Target, archemetzincin: MRMENPRYAYNDTRCQYNSKLILKHLLDRNFQDSFRLIGVTPVDLYVPILKYVFGLAQIQGKCSIISLHRLYPMFYDQPSNPDLLLARVEKTALHELGHTLGLTHCRDRRCVMYSSTRIEDTDLKQPDFCCTCFELFQWYLKKFLHQSF

Starting binder: DEEVELAADGDGGSAVHRAPLPPAPLPSRAALLRNERFAIVVLNEDLLSGPVERRVRRAARKVRRVVRRQLRQ

Folding the sequences together gives this model.
């Protein structure tokens, strides 16, 4: 599904897009036929207290977004590298989905739920939950399914 | 309006903050049995890589497998 660039979220001073406003816009569209929603955008995202974000997600909720802007190797003056971009995309998407399932950040640097404050953090972690986060994910999901009845 | 916790990851750390966002309606178990799809919304008219979308779907499939397993129990 495609939507226009999120002009309504642009901040001229920061030259970035307010990720909360985009997330709210996705929620207002209410894609009722889906279990979870992932927004994917090429534009640079922020929240007020951070210089930029790779993504934003509702904790134990439906909606998340990820930004490609700082996942491109060319953003860091590196040659184009499609495989590296795709690896970064997968890890970033799984990370935000983990938040929507109730997971917070993990202290294990190899876990996909490790907090990525720099792109190197993303490159070093695996595209998988560690055993602890996987068990917690299953627990939250089981709880959600019982609450939905 | 009830506040929802948001997780943000970026420069200078990660943040959990409360924001006045309405909770999204979550599907019932019956609706999940009929339709357990992930919605991928691309917010770009000019930039789409088929491989990027496929990689986001791969991440979603890792979660979907667990959902399907629990729905069958």
């Amino acid at each position: 599904m495609r939507m226009e660039n999120p002009r309504y979220a642009y901040n001229d001073t920061r030259c970035q897009y307010n990720s909360k406003l985009i997330l709210k816009h996705l929620l207002d569209r209410n894609f009722q036929d889906s279990f979870r929603l992932i927004g994917v955008t090429p534009v640079d995202l922020y929240v007020p207290i951070l210089k930029y974000v790779f993504g934003l997600a509702q904790i134990q909720g439906k909606c998340s977004i990820i930004s490609l802007h700082r996942l491109y190797p060319m953003f860091y003056d590196q040659p184009s590298n499609p495989d590296l971009l795709l690896a970064r995309v997968e890890k970033t998407a799984l990370h935000e989905l983990g938040h929507t399932l109730g997971l917070t950040h993990c202290r294990d640097r190899r876990c996909v739920m490790y907090s990525s404050t720099r792109i190197e953090d993303t490159d070093l972690k695996q595209p998988d939950f560690c055993c602890t986060c996987f068990e917690l994910f299953q627990w939250y999901l089981k709880k959600f399914l019982h609450q939905s009845f | 309006d009830e506040e929802v916790e948001l997780a943000a990851d970026g420069d200078g750390g990660s943040a959990v903050h409360r924001a006045p966002l309405p909770p999204a309606p979550l599907p019932s178990r019956a609706a999940l049995l009929r339709n357990e799809r992930f919605a991928i919304v691309v917010l770009n008219e000019d930039l789409l890589s088929g491989p990027v979308e496929r990689r986001v779907r791969r991440a979603a499939r890792k979660v979907r497998r667990v959902v399907r397993r629990q729905l069958r129990q």

All structures and outcomes here are computed predictions, not measurements.

## Mutant 1

Problem: Binder His17 grazes target Val47 and Leu56, while Gln70 touches target Leu141 and hydrogen-bonds to nearby backbone. If we mutate histidine 17 to tyrosine and glutamine 70 to arginine, do we lose predicted affinity?

Solution: No, we gain it, and this becomes the running best. Tyr17 rests against target Val47; Arg70 keeps only target Leu141. The larger ring may pack better, though neither mutation is tested alone.

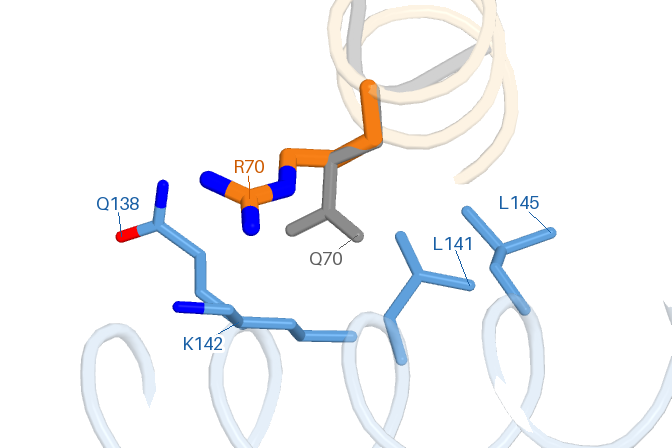
Glutamine 70 to arginine near target Gln138 and Leu141, with the old side chain gray, the new orange and target residues blue. Each close-up shows one of several predicted models, with close polar atoms joined by dashes; the discussion ignores those that don't recur across predictions.

## Mutant 2

Problem: Binder Leu43 touches target Met3 and Thr41; Arg58 salt-bridges target Glu90. What would you expect from mutating leucine 43 to phenylalanine and arginine 58 to lysine?

Solution: Expect weaker binding, likely. Lys58 keeps the bridge and Phe43 adds target Pro6, Ile22 and Leu26, but binder Asp9 loses hydrogen bonds to target His99 and His105. The rigid ring may shift the binder.

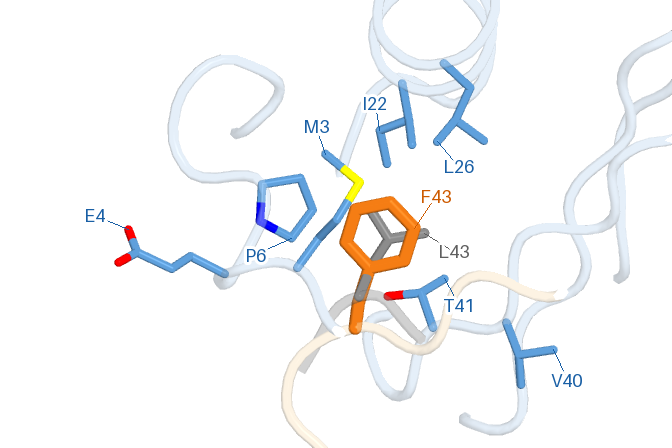
Leucine 43 to phenylalanine near target Pro6, Ile22 and Leu26.

## Mutant 3

Problem: Binder Glu5 pairs its backbone with target Ile59; Arg58 bridges to target Glu90. Is the interaction likely to be reinforced by mutating glutamate 5 to isoleucine and arginine 58 to histidine?

Solution: No, it is predicted to stay about level. Ile5 preserves the pairing, and His58 touches Glu90 without a salt bridge, suggesting that this bridge is dispensable. Neither mutation is kept.

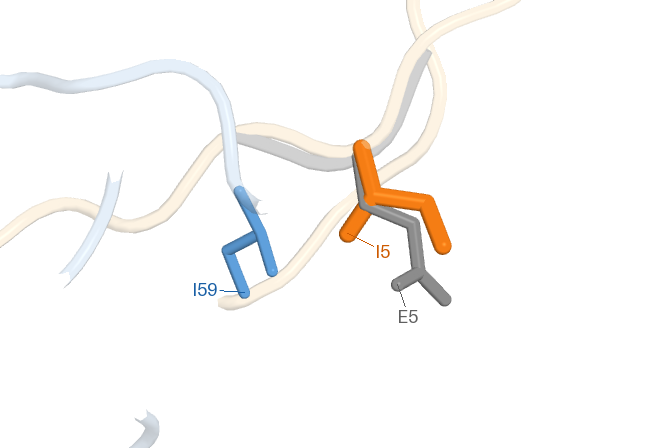
Glutamate 5 to isoleucine beside target Ile59.

## Mutant 4

Problem: Binder Glu5 pairs with target Ile59; Leu32, in the first helix, meets target Phe35 and Phe149. If we mutate glutamate 5 to aspartate and leucine 32 to valine, do we lose predicted affinity?

Solution: Yes, it falls sharply. Asp5 stays paired, but Val32 has no lasting contact. Valine is probably too short to reach the aromatic rings, and aspartate may also destabilize the strand.

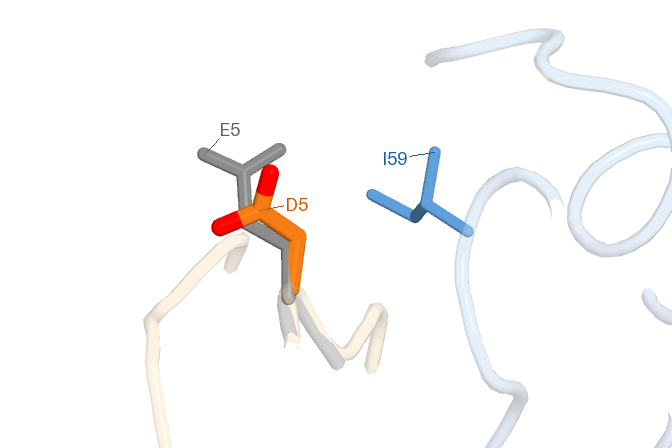
Glutamate 5 to aspartate beside target Ile59.

## Mutant 5

Problem: Binder Tyr17 touches target Val47; Leu43 touches target Met3 and Thr41. What would you expect from mutating tyrosine 17 to leucine and leucine 43 to methionine?

Solution: Expect roughly unchanged binding, so the running best stands. Leu17 adds target Ile49, and Met43 trades target Met3 for Pro6, Ile22 and Leu26. Both plausibly supply comparable hydrophobic packing.

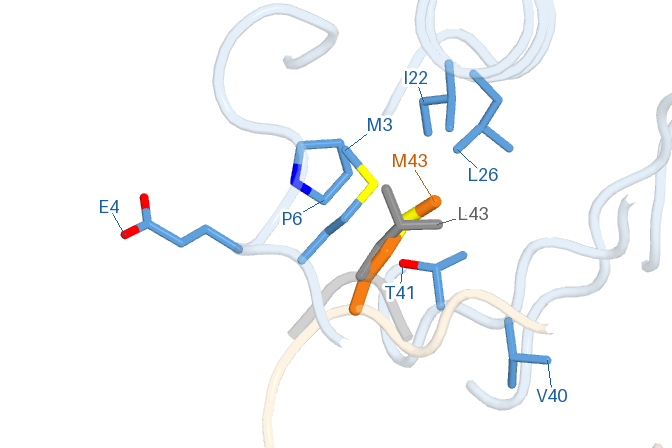
Leucine 43 to methionine near target Pro6, Ile22 and Leu26.

## Mutant 6

Problem: Binder Pro27, in a loop, touches target Phe35; Ala39, in the third strand, touches target Leu37. Is the interaction likely to be reinforced by mutating proline 27 to serine and alanine 39 to valine?

Solution: No, it is predicted to weaken. Ser27 hydrogen-bonds to the Phe35 backbone, and Val39 adds target Phe31 and Ser34. These gains do not explain the decline; losing proline's rigidity might.

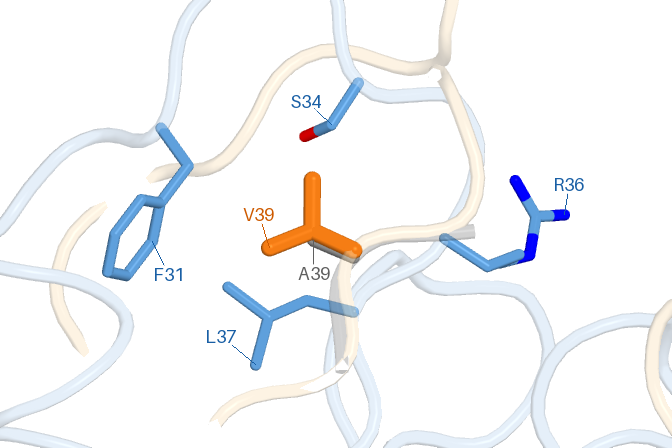
Alanine 39 to valine near target Phe31, Ser34 and Leu37.

## Mutant 7

Problem: In the binder's second helix, Val56 meets target Ile38 and Ala93, and Val67 meets target Phe35 and Leu141. If we mutate valine 56 to leucine and valine 67 to alanine, do we lose predicted affinity?

Solution: Yes, a great deal. Leu56 moves to target Val40 and Val89, and Ala67 loses Phe35. This hydrophobic face seems to need closely matched side-chain sizes.

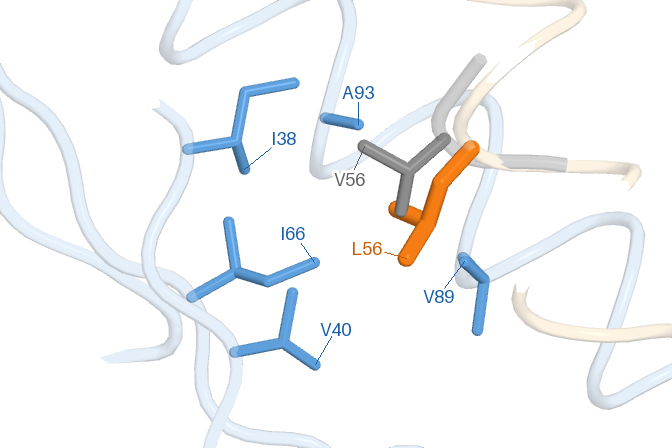
Valine 56 to leucine among target Ile38, Val40, Val89 and Ala93.

## Mutant 8

Problem: Binder Asn44 pairs with the backbone of target Met3 and touches Pro42; Glu45 lies against the similarly charged target Glu4. What would you expect from mutating asparagine 44 to isoleucine and glutamate 45 to alanine?

Solution: Expect stronger binding, probably; both mutations join the running best. The third strand slips by one residue: Ile44 pairs with target Val40 and nestles against Pro6 and Leu26, while Ala45 inherits Asn44's contacts. Hydrophobic burial and relief of charge repulsion may both contribute.

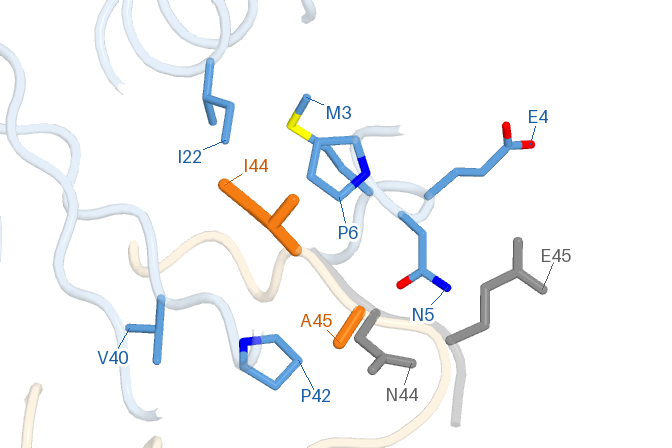
Asparagine 44 to isoleucine and glutamate 45 to alanine near target Met3, Glu4 and Pro6, with the old binder laid onto the new pose.

## Mutant 9

Problem: Binder Tyr17 covers target Val47 and Leu56; Val52 touches target Leu68. Is the interaction likely to be reinforced by mutating tyrosine 17 to glutamate and valine 52 to leucine?

Solution: No, it is predicted to be severely undermined, and no reliable bound arrangement emerges. A charge against hydrophobic residues, or crowding by leucine, could be responsible.

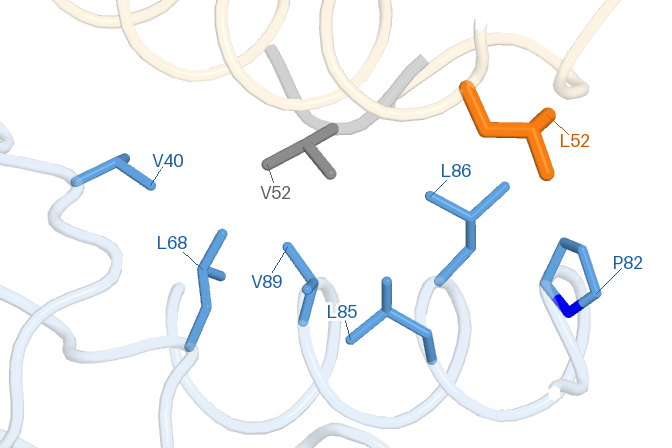
Valine 52 to leucine near target Leu68, with the mutant laid onto the earlier pose.

## Mutant 10

Problem: Binder Leu6 touches target Leu56 and Gln58; Ala45 touches target Pro42. If we mutate leucine 6 to glutamine and alanine 45 to glycine, do we lose predicted affinity?

Solution: Yes, it falls. Gly45 loses Pro42, Gln6 moves to target Ile49 and Leu50, and the first strand unpairs from target Ala57 and Ile59. Leucine may help anchor that strand.

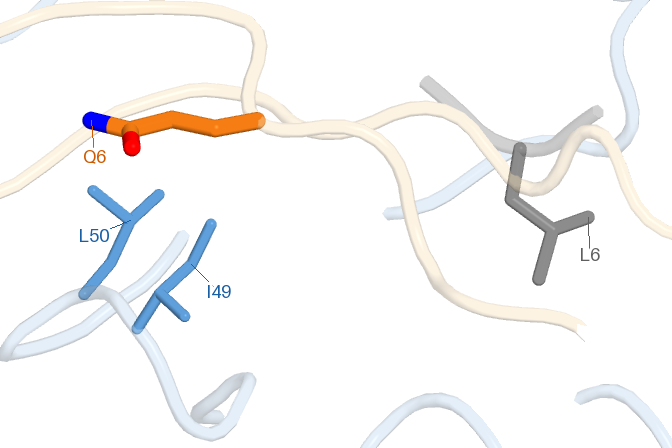
Leucine 6 to glutamine near target Ile49 and Leu50, with the old binder laid onto the new pose.

## Mutant 11

Problem: Binder Ala19, in the second strand, touches target Lys20; Arg29 touches target Phe149. What would you expect from mutating alanine 19 to proline and arginine 29 to glutamine?

Solution: Expect much weaker binding. The binder cannot be placed with confidence, so the cause is uncertain. Proline, lacking a backbone amide hydrogen, may disrupt the strand.

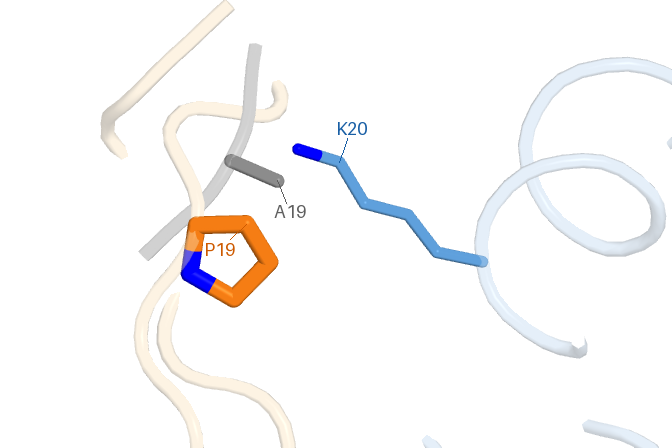
Alanine 19 to proline beside target Lys20.

## Mutant 12

Problem: Binder Ser28 hydrogen-bonds to target Asp33; Ala39 now only brushes target Arg36 and Ile38. Is the interaction likely to be reinforced by mutating serine 28 to tyrosine and alanine 39 to isoleucine?

Solution: No, modelled binding weakens. Ile39 reaches target Arg36 and Leu97, but Tyr28 merely skims target Phe149. Asp33 loses both the serine's bonds and its salt bridge to binder Arg37, probably outweighing the new packing.

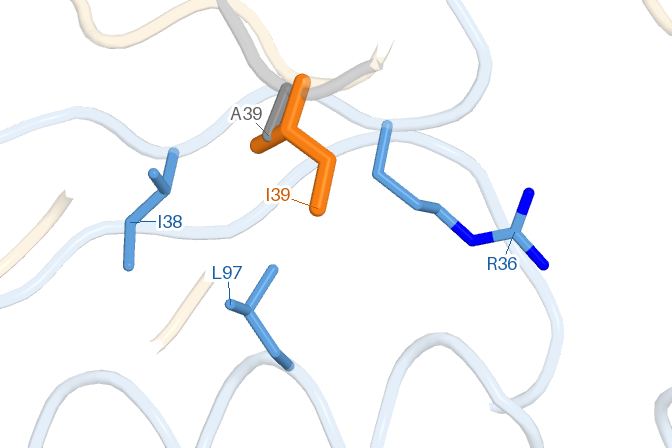
Alanine 39 to isoleucine near target Arg36, Ile38 and Leu97.

## Mutant 13

Problem: In a binder loop, Asp46 grazes target Arg2, and Leu48 lies on target Val40 and Pro42. If we mutate aspartate 46 to glutamate and leucine 48 to methionine, do we lose predicted affinity?

Solution: Yes, it drops steeply. Neither new residue holds a stable contact. Although both mutations are conservative, branched leucine may seat this loop better than flexible methionine.

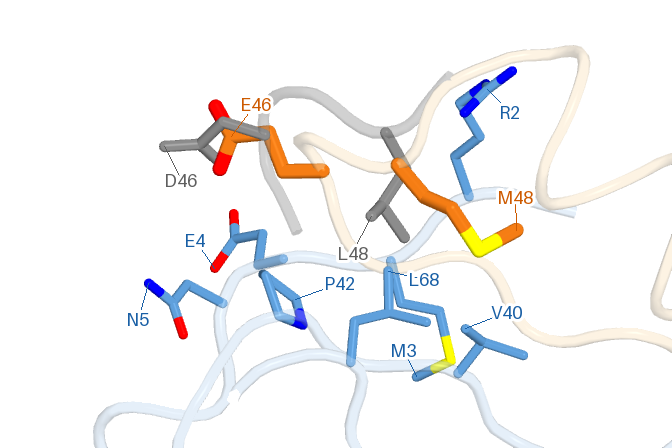
Leucine 48 to methionine and aspartate 46 to glutamate near target Arg2, Val40 and Pro42.

## Mutant 14

Problem: Binder Ala24 touches target Lys62; Arg55 lies on target Leu86 and salt-bridges Glu90. What would you expect from mutating alanine 24 to phenylalanine and arginine 55 to phenylalanine?

Solution: Expect far weaker binding, with no trustworthy model of the complex. Phenylalanine cannot form the salt bridge, and either ring might crowd the interface.

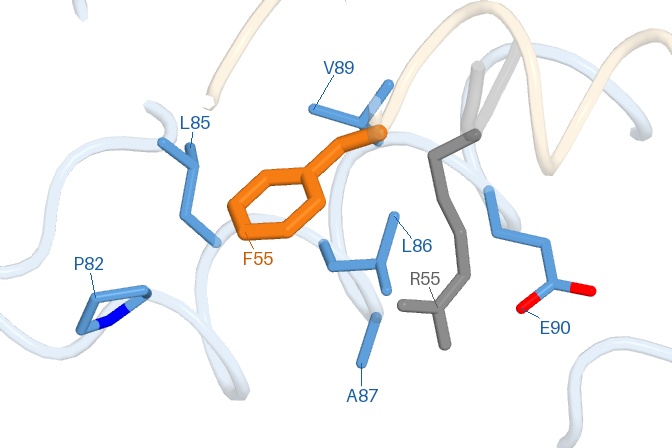
Arginine 55 to phenylalanine near target Leu86 and Glu90.

## Mutant 15

Problem: Binder Arg58 bridges to target Glu90; Arg70 hydrogen-bonds to target Gln138 and touches Leu141. Is the interaction likely to be reinforced by mutating arginine 58 to histidine and arginine 70 to glycine?

Solution: No, it is predicted to be undermined. His58 moves to target Leu86, while Gly70 bonds to Gln138 through its backbone but loses Leu141. Since mutant 3 tolerates His58, the likelier cause is glycine, which also tends to loosen helices.

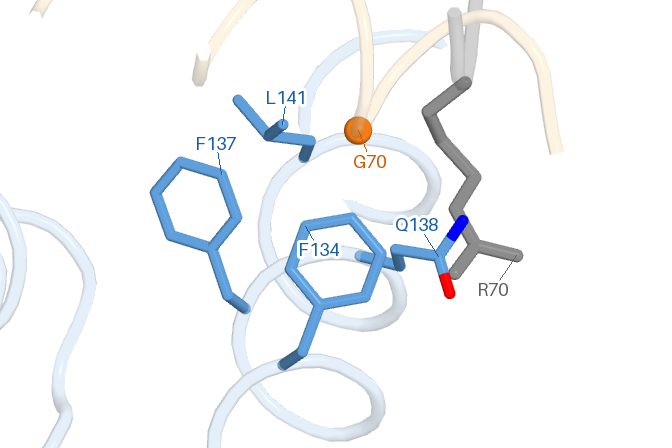
Arginine 70 to glycine near target Gln138 and Leu141, with the old binder laid onto the new pose.

## Mutant 16

Problem: Binder Ile40 pairs with target Arg36 and Ile38 and touches Met1, Ser34 and Leu37; Pro51 touches target Leu86. If we mutate isoleucine 40 to phenylalanine and proline 51 to isoleucine, do we lose predicted affinity?

Solution: Yes, heavily, and the binder's placement becomes uncertain. The ring may not fit beside the paired strand, or proline may be needed near the start of the second helix.

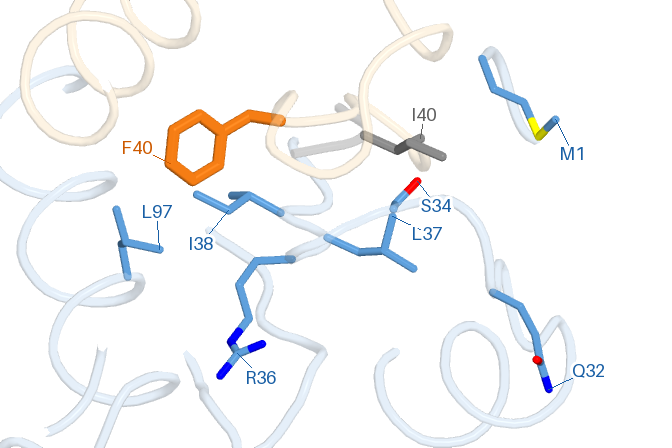
Isoleucine 40 to phenylalanine near target Met1, Ser34 and Leu37.

## The resulting design

The overall best is mutant 8: DEEVELAADGDGGSAVYRAPLPPAPLPSRAALLRNERFAIVVLIADLLSGPVERRVRRAARKVRRVVRRRLRQ

It carries histidine 17 to tyrosine, asparagine 44 to isoleucine, glutamate 45 to alanine and glutamine 70 to arginine. It is predicted to bind far better than the start, with a confidently modelled interface.

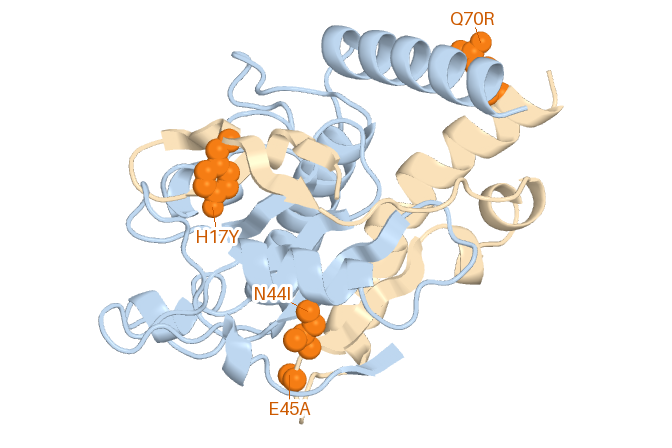
The final complex, with the target pale blue, the binder pale orange and mutated side chains as orange spheres.

The predictions favor a binder that pairs one strand with target Phe54 to Ile59, and another with target Met1 to Met3 and Arg36 to Val40. They favor hydrophobic side chains at binder positions 6, 17, 32, 40, 44 and 48, and a small, uncharged alanine at 45. Along the second helix, valines at 52, 56 and 67 suit the target's hydrophobic surface. The favored polar links join binder Asp9 to the target's histidines, Ser28 to target Asp33, and Arg55 to target Glu90.

Because mutations come in pairs, individual blame is tentative. The predictions nonetheless argue against charge at binder position 17, proline at 19, glycine at 70, shorter side chains at 32 and 67, and aromatic rings at 28, 40 and 55.